Student: What is the target?

Tutor: It is a DNA methylase N-4/N-6 domain-containing protein from a marine sediment metagenome, possibly just one domain of it. The binder is a nanobody.

Student: Here is the target sequence: MTKPFAPEFKREEHGWITFPPDQQDRKSLFFPNGVMKHPAKMNFHLQQAIIKYVAEPGNVLLDPFGGTGTLMIAALQGYRVILLEIEDGYHRLQLEAAANLDIQVPGAGQLVTLLHGDNRMLLPIPCNHVITSPPYAQAMKATKVRKRREDAPDNWLVEQDERMLAYSKSPRNISKINPFLYNMEMRKIYQLCYQSLPVGGTMTTVIKDRIVDGKRVYLSKWADKVCKAAGFTLELWEKWKALGHGFTKIAASQGKQVVWDEDILIYRRTT

And the starting nanobody: EVQLVESGGGLVQAGGSLRLSCVASGITLQYIKTAWYRQPPGNERDWVATIFLKTKEYADSVKGRFTVSRDNAKNTLYLQMNSLEPEDTATYYCWDWLYDIWGQGTLVTVSS

The predicted pose of the binder on its target:
Amino acid sequence: MTKPFAPEFKREEHGWITFPPDQQDRKSLFFPNGVMKHPAKMNFHLQQAIIKYVAEPGNVLLDPFGGTGTLMIAALQGYRVILLEIEDGYHRLQLEAAANLDIQVPGAGQLVTLLHGDNRMLLPIPCNHVITSPPYAQAMKATKVRKRREDAPDNWLVEQDERMLAYSKSPRNISKINPFLYNMEMRKIYQLCYQSLPVGGTMTTVIKDRIVDGKRVYLSKWADKVCKAAGFTLELWEKWKALGHGFTKIAASQGKQVVWDEDILIYRRTT
Amino acid sequence: EVQLVESGGGLVQAGGSLRLSCVASGITLQYIKTAWYRQPPGNERDWVATIFLKTKEYADSVKGRFTVSRDNAKNTLYLQMNSLEPEDTATYYCWDWLYDIWGQGTLVTVSS
């Protein structure tokens, strides 16, 4: 018997939750201009709904894929926030945001911990809840691509990313990143998140499926398998209709298959 | 401990105005979604207005007559009620969305 998730938000015809745009809410906060120019990784209202669902006052919230640092907003509400980020650019934006946060509410910056590095090396980290939106395979492409297979997505051709290079034994085999390797790395990260949580702690992962060669790839179903294998119990699986981007709208107008929905998966550690 | 305390209720004639206050302790209202609800005699609680950051929303029955606002320095939520009607008679509650905390309520009676 789970409590309702985001009951105050409208559901469109498919039953998917519709969260409002969050640009104006972000402008009223502490984020630097560099953050405002990037597409939001997680909608602010979605994040607030997750926090309301899982967290108690003063809880420690962790995002192993910190990105532009949307979870820092929770520090204004008295939560402790831990962000892990491998990319230098995003980490610098997070540092700027945290400084602004501390100016806006003196002492709030003490609630934020920003760790620059590989989340596989930094985890496990004790926390009450993990709230994250892992990057697409494209977004994990942090180094130049020498050469890729024609049928592989660009974001799976990360040869010099330290996380991916650990699986290559051949100095000459540098041309392509196997999609299987990306999935293996996410498996490790979910297992480390499980180890970071006490009994009763939760992990929320927000996932968008992909279109590859005109076919939908169900990343959400794979994540569910992996999270359950790590020991998690699935507590909630909802969908929300993501706000369309210009490229998504263009593809749809051309008759291409697109993914409008994102999956909200909330897992609990019961043992 | 988180607490919400309403005040400012009373008897008012139809067409009159009244301002309700809700003083919070243990939380900072500036960054938390908060709302006013009301419970007419013998009925269920009805939503009245919500404020979160700079965004305000109102029930259709009170739009144009009621205004929700917040004084961050006093950590106090307000409901300014104008052009009151007998149908506005109710116990008014403030509510914190994040922690699901209610105040004790303040009674507003609108006489014809």

Where is the site?

Tutor: It spans helical target residues, including Asp25, Phe44, His45, Gln48, Lys52, Leu76 and Gln77, and loop residues such as Glu8, Phe9, Leu29 and Val105. Nanobody numbering here simply runs along the chain. All structures and binding changes are computed predictions, not observations.

Student: What does Tyr31Arg, in the binder's CDR1, do?

Tutor: It is predicted to bind more weakly, so the starting design stays. Neither version can be placed reliably on the target, which leaves no contacts to explain the difference.

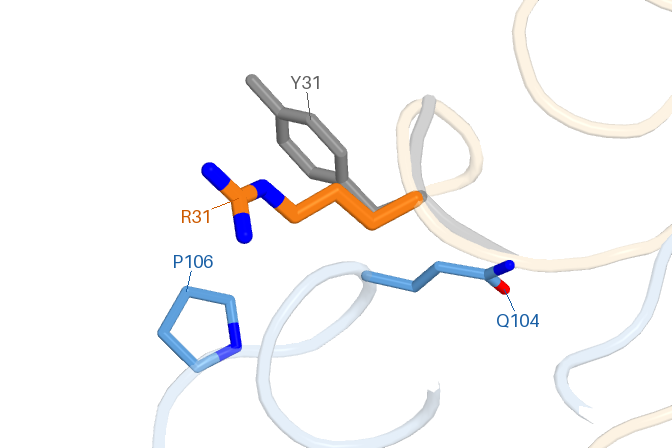
Tyr31Arg near target Gln104 and Pro106, with the old binder laid onto the new pose, the old side chain gray, the new one orange and target residues blue. Throughout, dashed lines are the polar contacts of just the one model drawn; the text counts only contacts that most of the models share.

Student: And Tyr31Met?

Tutor: It also comes out behind the start in the prediction. The binding position remains uncertain, so no structural reason can be given.

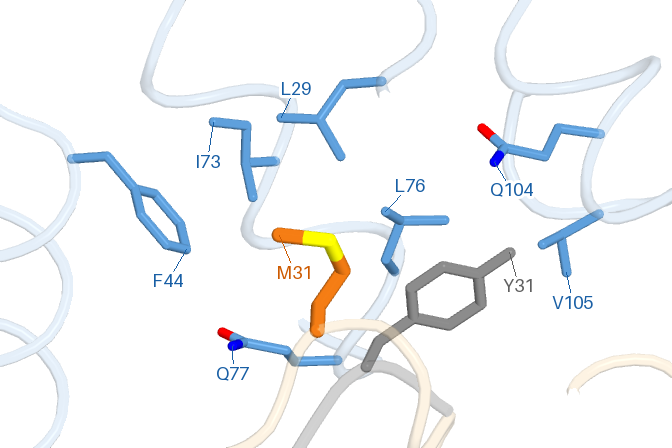
Tyr31Met with target Leu29, Leu76, Gln77, Gln104 and Val105.

Student: What about Trp97Tyr in CDR3?

Tutor: It is predicted to bind far more tightly and becomes the best design so far. A well-defined pose now appears. Binder Tyr97 lies against target Glu8, Gln48 and Lys52, hydrogen-bonds to Glu8, and uses its backbone to bond to Lys52. The smaller ring may fit where tryptophan's bulk does not, although the uncertain earlier pose prevents a direct comparison.

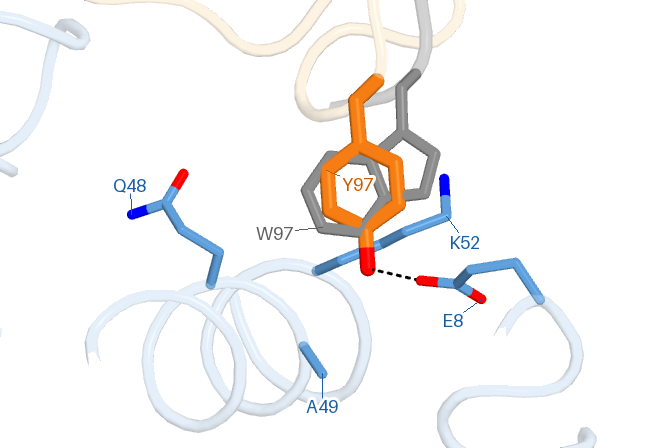
Trp97Tyr with target Glu8, Gln48, Ala49 and Lys52.

Student: With Tyr97 in place, how does its neighbor's mutation, Leu98Gln, fare?

Tutor: The predicted effect is strongly negative. Leucine nestles against target Ile51, Lys52 and Gln77. Glutamine instead hydrogen-bonds to Tyr79 and the Gln77 backbone, and binder Asp100 gains a salt bridge to Lys52. Meanwhile, CDR2 loses contact with target Ile73 and Pro20. The new polar bonds apparently cannot repay the lost nonpolar packing.

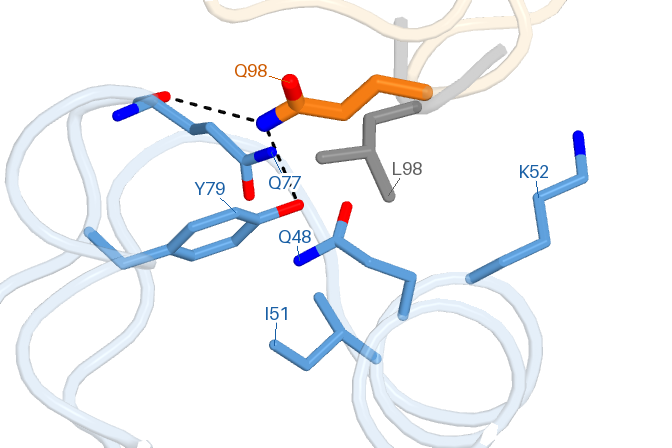
Leu98Gln with target Gln48, Ile51, Lys52, Gln77 and Tyr79.

Student: What does Tyr31Arg do in the design carrying Tyr97?

Tutor: It falls far behind in the prediction. Binder Tyr31 rests against target Leu29, Leu76 and Val105 and hydrogen-bonds to Gln104, while its backbone bonds to Gln77. Arginine keeps much of this and adds a bond to the Ser28 backbone, but loses Leu29 and the Gln77 bond. The pose shifts, costing contacts at binder Ile32, Phe52 and Leu53. A flexible, charged chain probably suits this greasy patch less than a ring does.

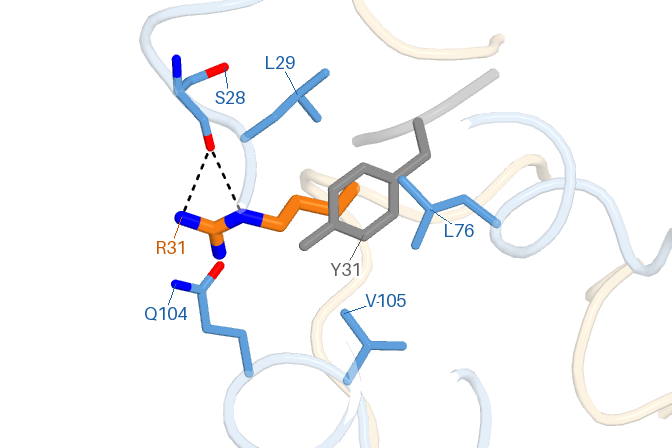
Tyr31Arg with target Ser28, Leu29, Leu76, Gln104 and Val105.

Student: And Tyr99Arg, in CDR3?

Tutor: This design is predicted to bind more tightly, making it the best so far, with Tyr97 and Arg99. The tyrosine sits against target Pro57 and hydrogen-bonds to the Gln77 backbone, whereas arginine only grazes Pro57, Gln77 and Gly78. Binder Phe52 also loses contact with target His45. These contacts do not explain the gain.

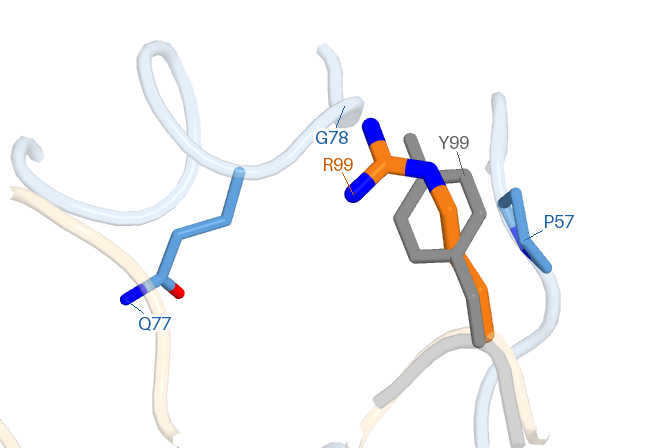
Tyr99Arg with target Pro57, Gln77 and Gly78.

Student: What happens with Tyr97Asn?

Tutor: Predicted binding is much weaker. Asparagine retains the backbone bond to target Lys52 but loses the ring's packing and the hydrogen bond to Glu8. Contacts gained by binder Lys33, Phe52 and Leu53 do not compensate. The small amide seems unable to cover the surface the ring does.

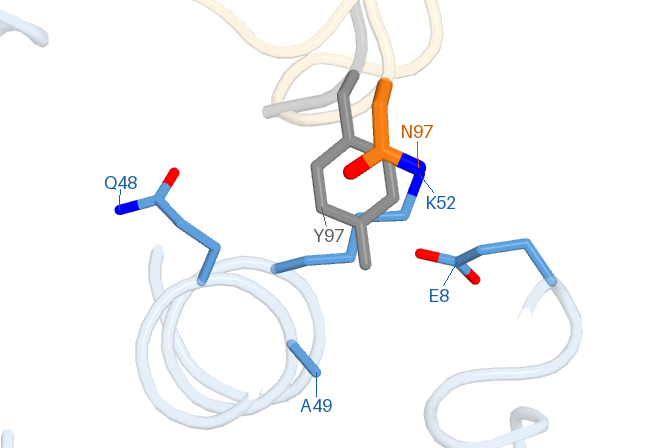
Tyr97Asn with target Glu8, Gln48, Ala49 and Lys52.

Student: How about Lys33Arg in CDR1?

Tutor: It comes out ahead in the prediction, and joins Tyr97 and Arg99 in the best design so far. Lysine forms a salt bridge with target Glu8; arginine gives that up and lies against Phe9. Binder Phe52 also regains target His45. Arginine's flat, charged end is well suited to aromatic rings, which may matter more here than an exposed ion pair.

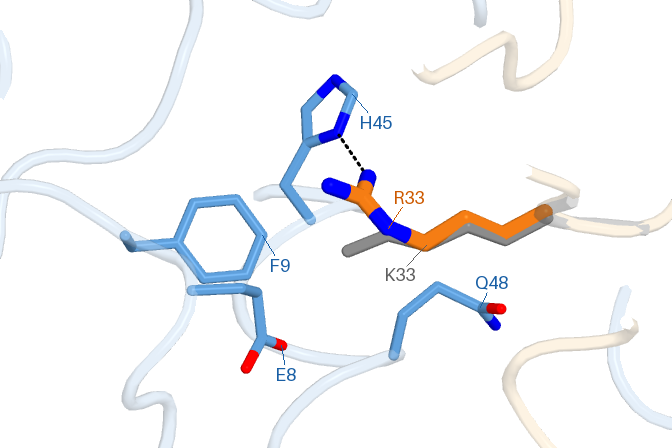
Lys33Arg with target Glu8, Phe9, His45 and Gln48.

Student: What does Phe52Tyr do in CDR2?

Tutor: The prediction is essentially unchanged, so Phe52 stays. Both rings press against target Phe44, His45 and Gln48. Tyrosine adds hydrogen bonds to Gln48 and Gln77, and binder Trp95 and Leu98 gain contacts. The new bonds may merely replace those the polar groups would make with water.

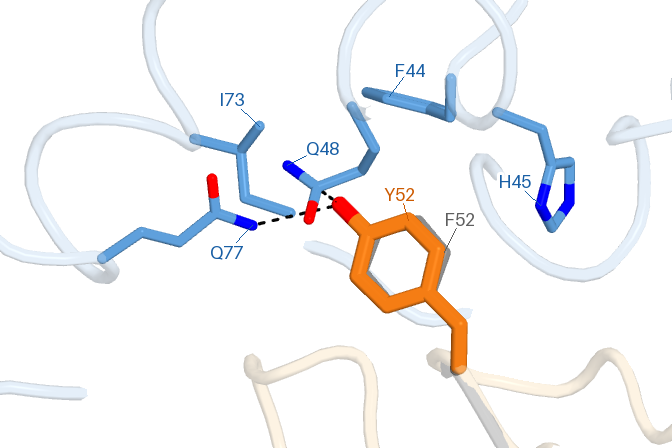
Phe52Tyr with target Phe44, His45, Gln48, Ile73 and Gln77.

Student: And Trp95Tyr, in CDR3?

Tutor: The predicted effect is negative. Either residue only brushes target Lys52, so the cause is probably indirect. Binder Leu98 and Arg99 gain contacts, but Phe52 loses target Phe44, and Tyr97 loses Gln48 and its bond to Glu8. Tryptophan may help hold those rings in position.

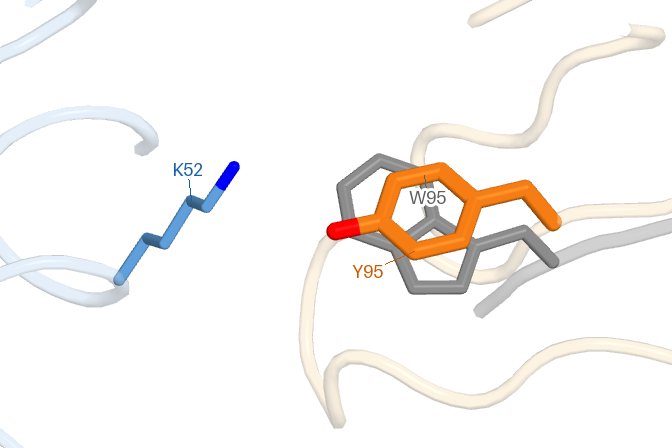
Trp95Tyr with target Lys52.

Student: What about Tyr97Glu?

Tutor: It is predicted to bind far more weakly. Glutamate makes a salt bridge with target Lys52, but places its negative charge close to Glu8 and gives up the ring's packing against Glu8 and Gln48. Binder Ile32 and Phe52 lose contacts with Gln77 and Phe44, respectively. Repulsion may contribute, though neutral asparagine's poor showing suggests that losing the ring is costly in itself.

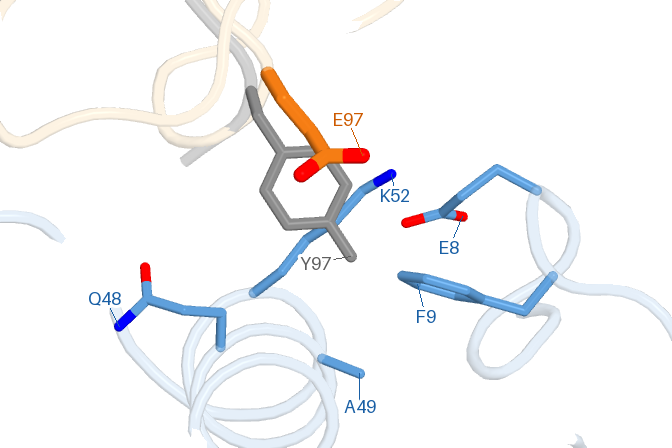
Tyr97Glu with target Glu8, Phe9, Gln48, Ala49 and Lys52.

Student: And Tyr97Phe?

Tutor: It comes out about level in the prediction, and Tyr97 is retained. Phenylalanine cannot hydrogen-bond to target Glu8, but it keeps the packing and the backbone bond to Lys52, and also reaches Phe9 and Ala49. This suggests that the six-membered ring matters and the hydroxyl is optional.

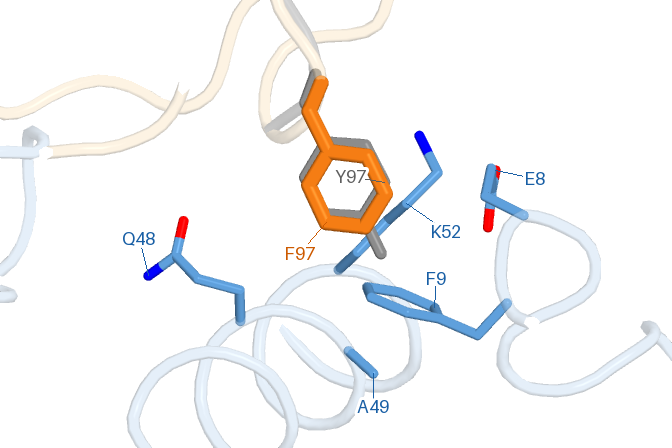
Tyr97Phe with target Glu8, Phe9, Gln48, Ala49 and Lys52.

Student: How does Tyr31Gly fare?

Tutor: The predicted effect is large and negative. The backbone bond to target Gln77 survives, but without a side chain, the contacts with Leu29, Leu76, Val105 and Gln104 vanish. Binder Leu53 also trades target Ile73 for Phe44. The backbone alone appears insufficient to anchor this part of CDR1.

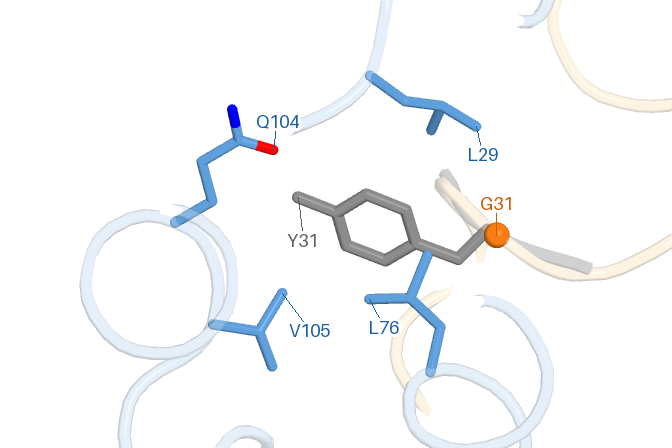
Tyr31Gly with target Leu29, Leu76, Gln104 and Val105.

Student: What does Leu98Phe do?

Tutor: It lands far behind in the prediction. Phenylalanine keeps leucine's partners and adds target Gln48 and Tyr79, but CDR1 is disturbed. Binder Tyr31 loses Leu29 and its hydrogen bond to Gln104, while Arg33 leaves Phe9 and bonds to Gln48 and Gln77. The larger ring may improve its own contact at the expense of the overall fit.

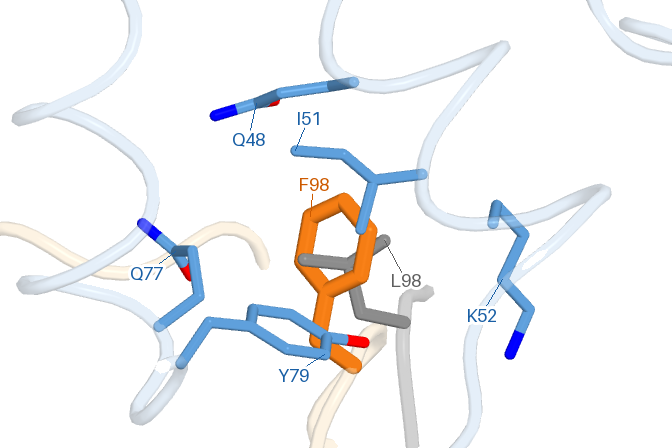
Leu98Phe with target Gln48, Ile51, Lys52, Gln77 and Tyr79.

Student: And Phe52Ser?

Tutor: This design is predicted to bind much more weakly, and it can no longer be placed reliably. Serine is presumably too small and polar to replace the ring against target Phe44, His45 and Gln48.

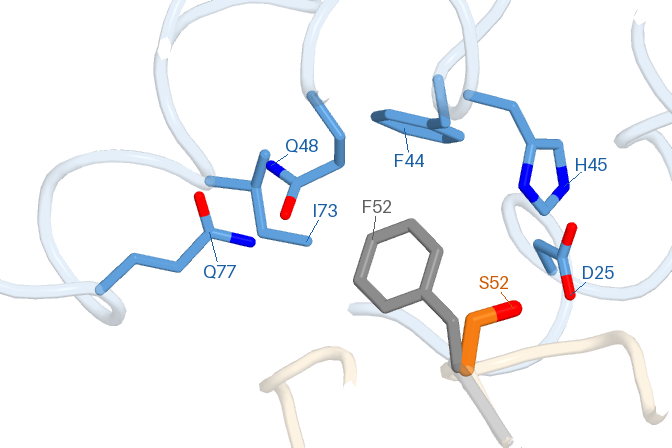
Phe52Ser laid onto the earlier design's pose, with target Asp25, Phe44, His45, Gln48, Ile73 and Gln77.

Student: What happens with Tyr31Asp?

Tutor: Predicted binding drops sharply, and the pose becomes uncertain. Its contacts cannot be read, but a short, charged side chain is a likely mismatch for target Leu29, Leu76 and Val105, which tyrosine covers.

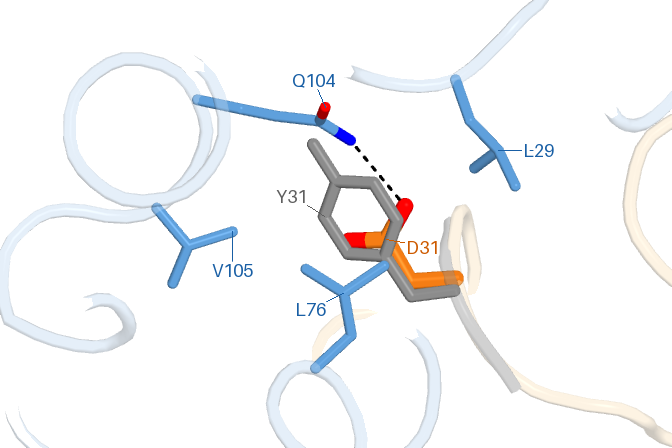
Tyr31Asp with target Leu29, Leu76, Gln104 and Val105.

Student: And Tyr31Ile?

Tutor: It is predicted to bind more weakly, though the loss is smaller than with glycine or aspartate. Isoleucine keeps target Leu76 and the backbone bond to Gln77 but misses Leu29, Val105 and Gln104. Binder Ile32 and Leu53 lose contacts, while Phe52 and Trp95 gain some. Being nonpolar seems to help, but tyrosine's reach and shape are missing.

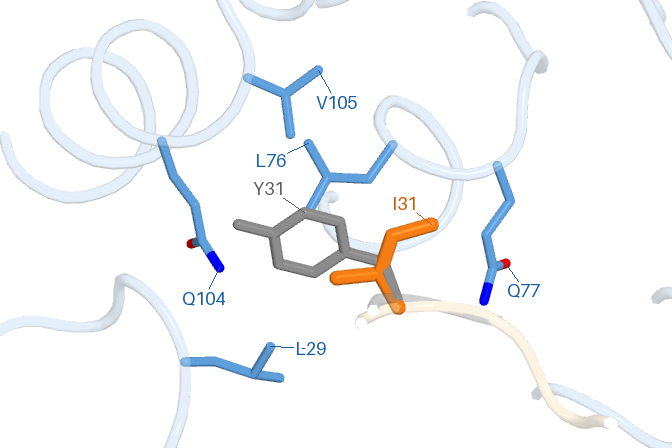
Tyr31Ile with target Leu29, Leu76, Gln77, Gln104 and Val105.

Student: Which design is best overall?

Tutor: Lys33Arg + Trp97Tyr + Tyr99Arg, which is predicted to bind far more tightly than the start and has a well-defined modelled interface. Its sequence is: EVQLVESGGGLVQAGGSLRLSCVASGITLQYIRTAWYRQPPGNERDWVATIFLKTKEYADSVKGRFTVSRDNAKNTLYLQMNSLEPEDTATYYCWDYLRDIWGQGTLVTVSS

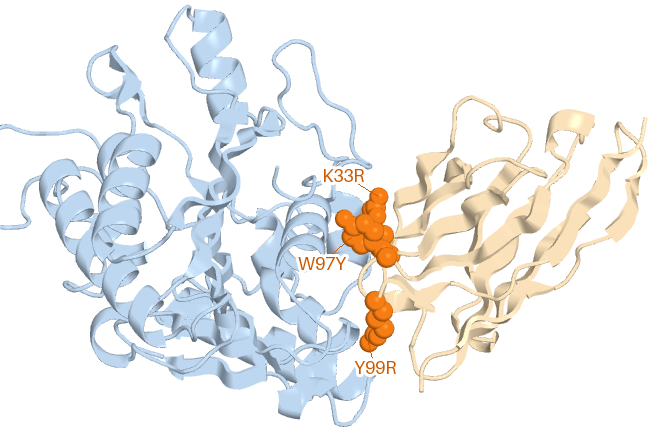
The whole final complex, with the target pale blue, the binder pale orange and the side chains that differ from the start as orange spheres.

Student: So what does this target want from a binder?

Tutor: The predictions favor aromatic rings at binder positions 31, 52 and 97. Position 31 prefers tyrosine, covering target Leu29, Leu76 and Val105 and bonding to Gln104. Position 52 takes phenylalanine or tyrosine against Phe44, His45 and Gln48. Position 97 takes either too, but not tryptophan, beside Glu8, Gln48 and Lys52.

Around these, the predictions favor leucine at 98 against target Ile51, tryptophan at 95, arginine at 33 against Phe9, and arginine at 99, which bonds to the Gln77 backbone in the final model. Binder Leu53, Lys54 and Thr55 also grip the region around target Asp25, though no mutation tests them.

The predictions disfavor small or charged replacements for the anchoring rings, and a polar or bulkier residue at 98. An added hydrogen bond or salt bridge does not appear to pay when it disrupts the surrounding packing.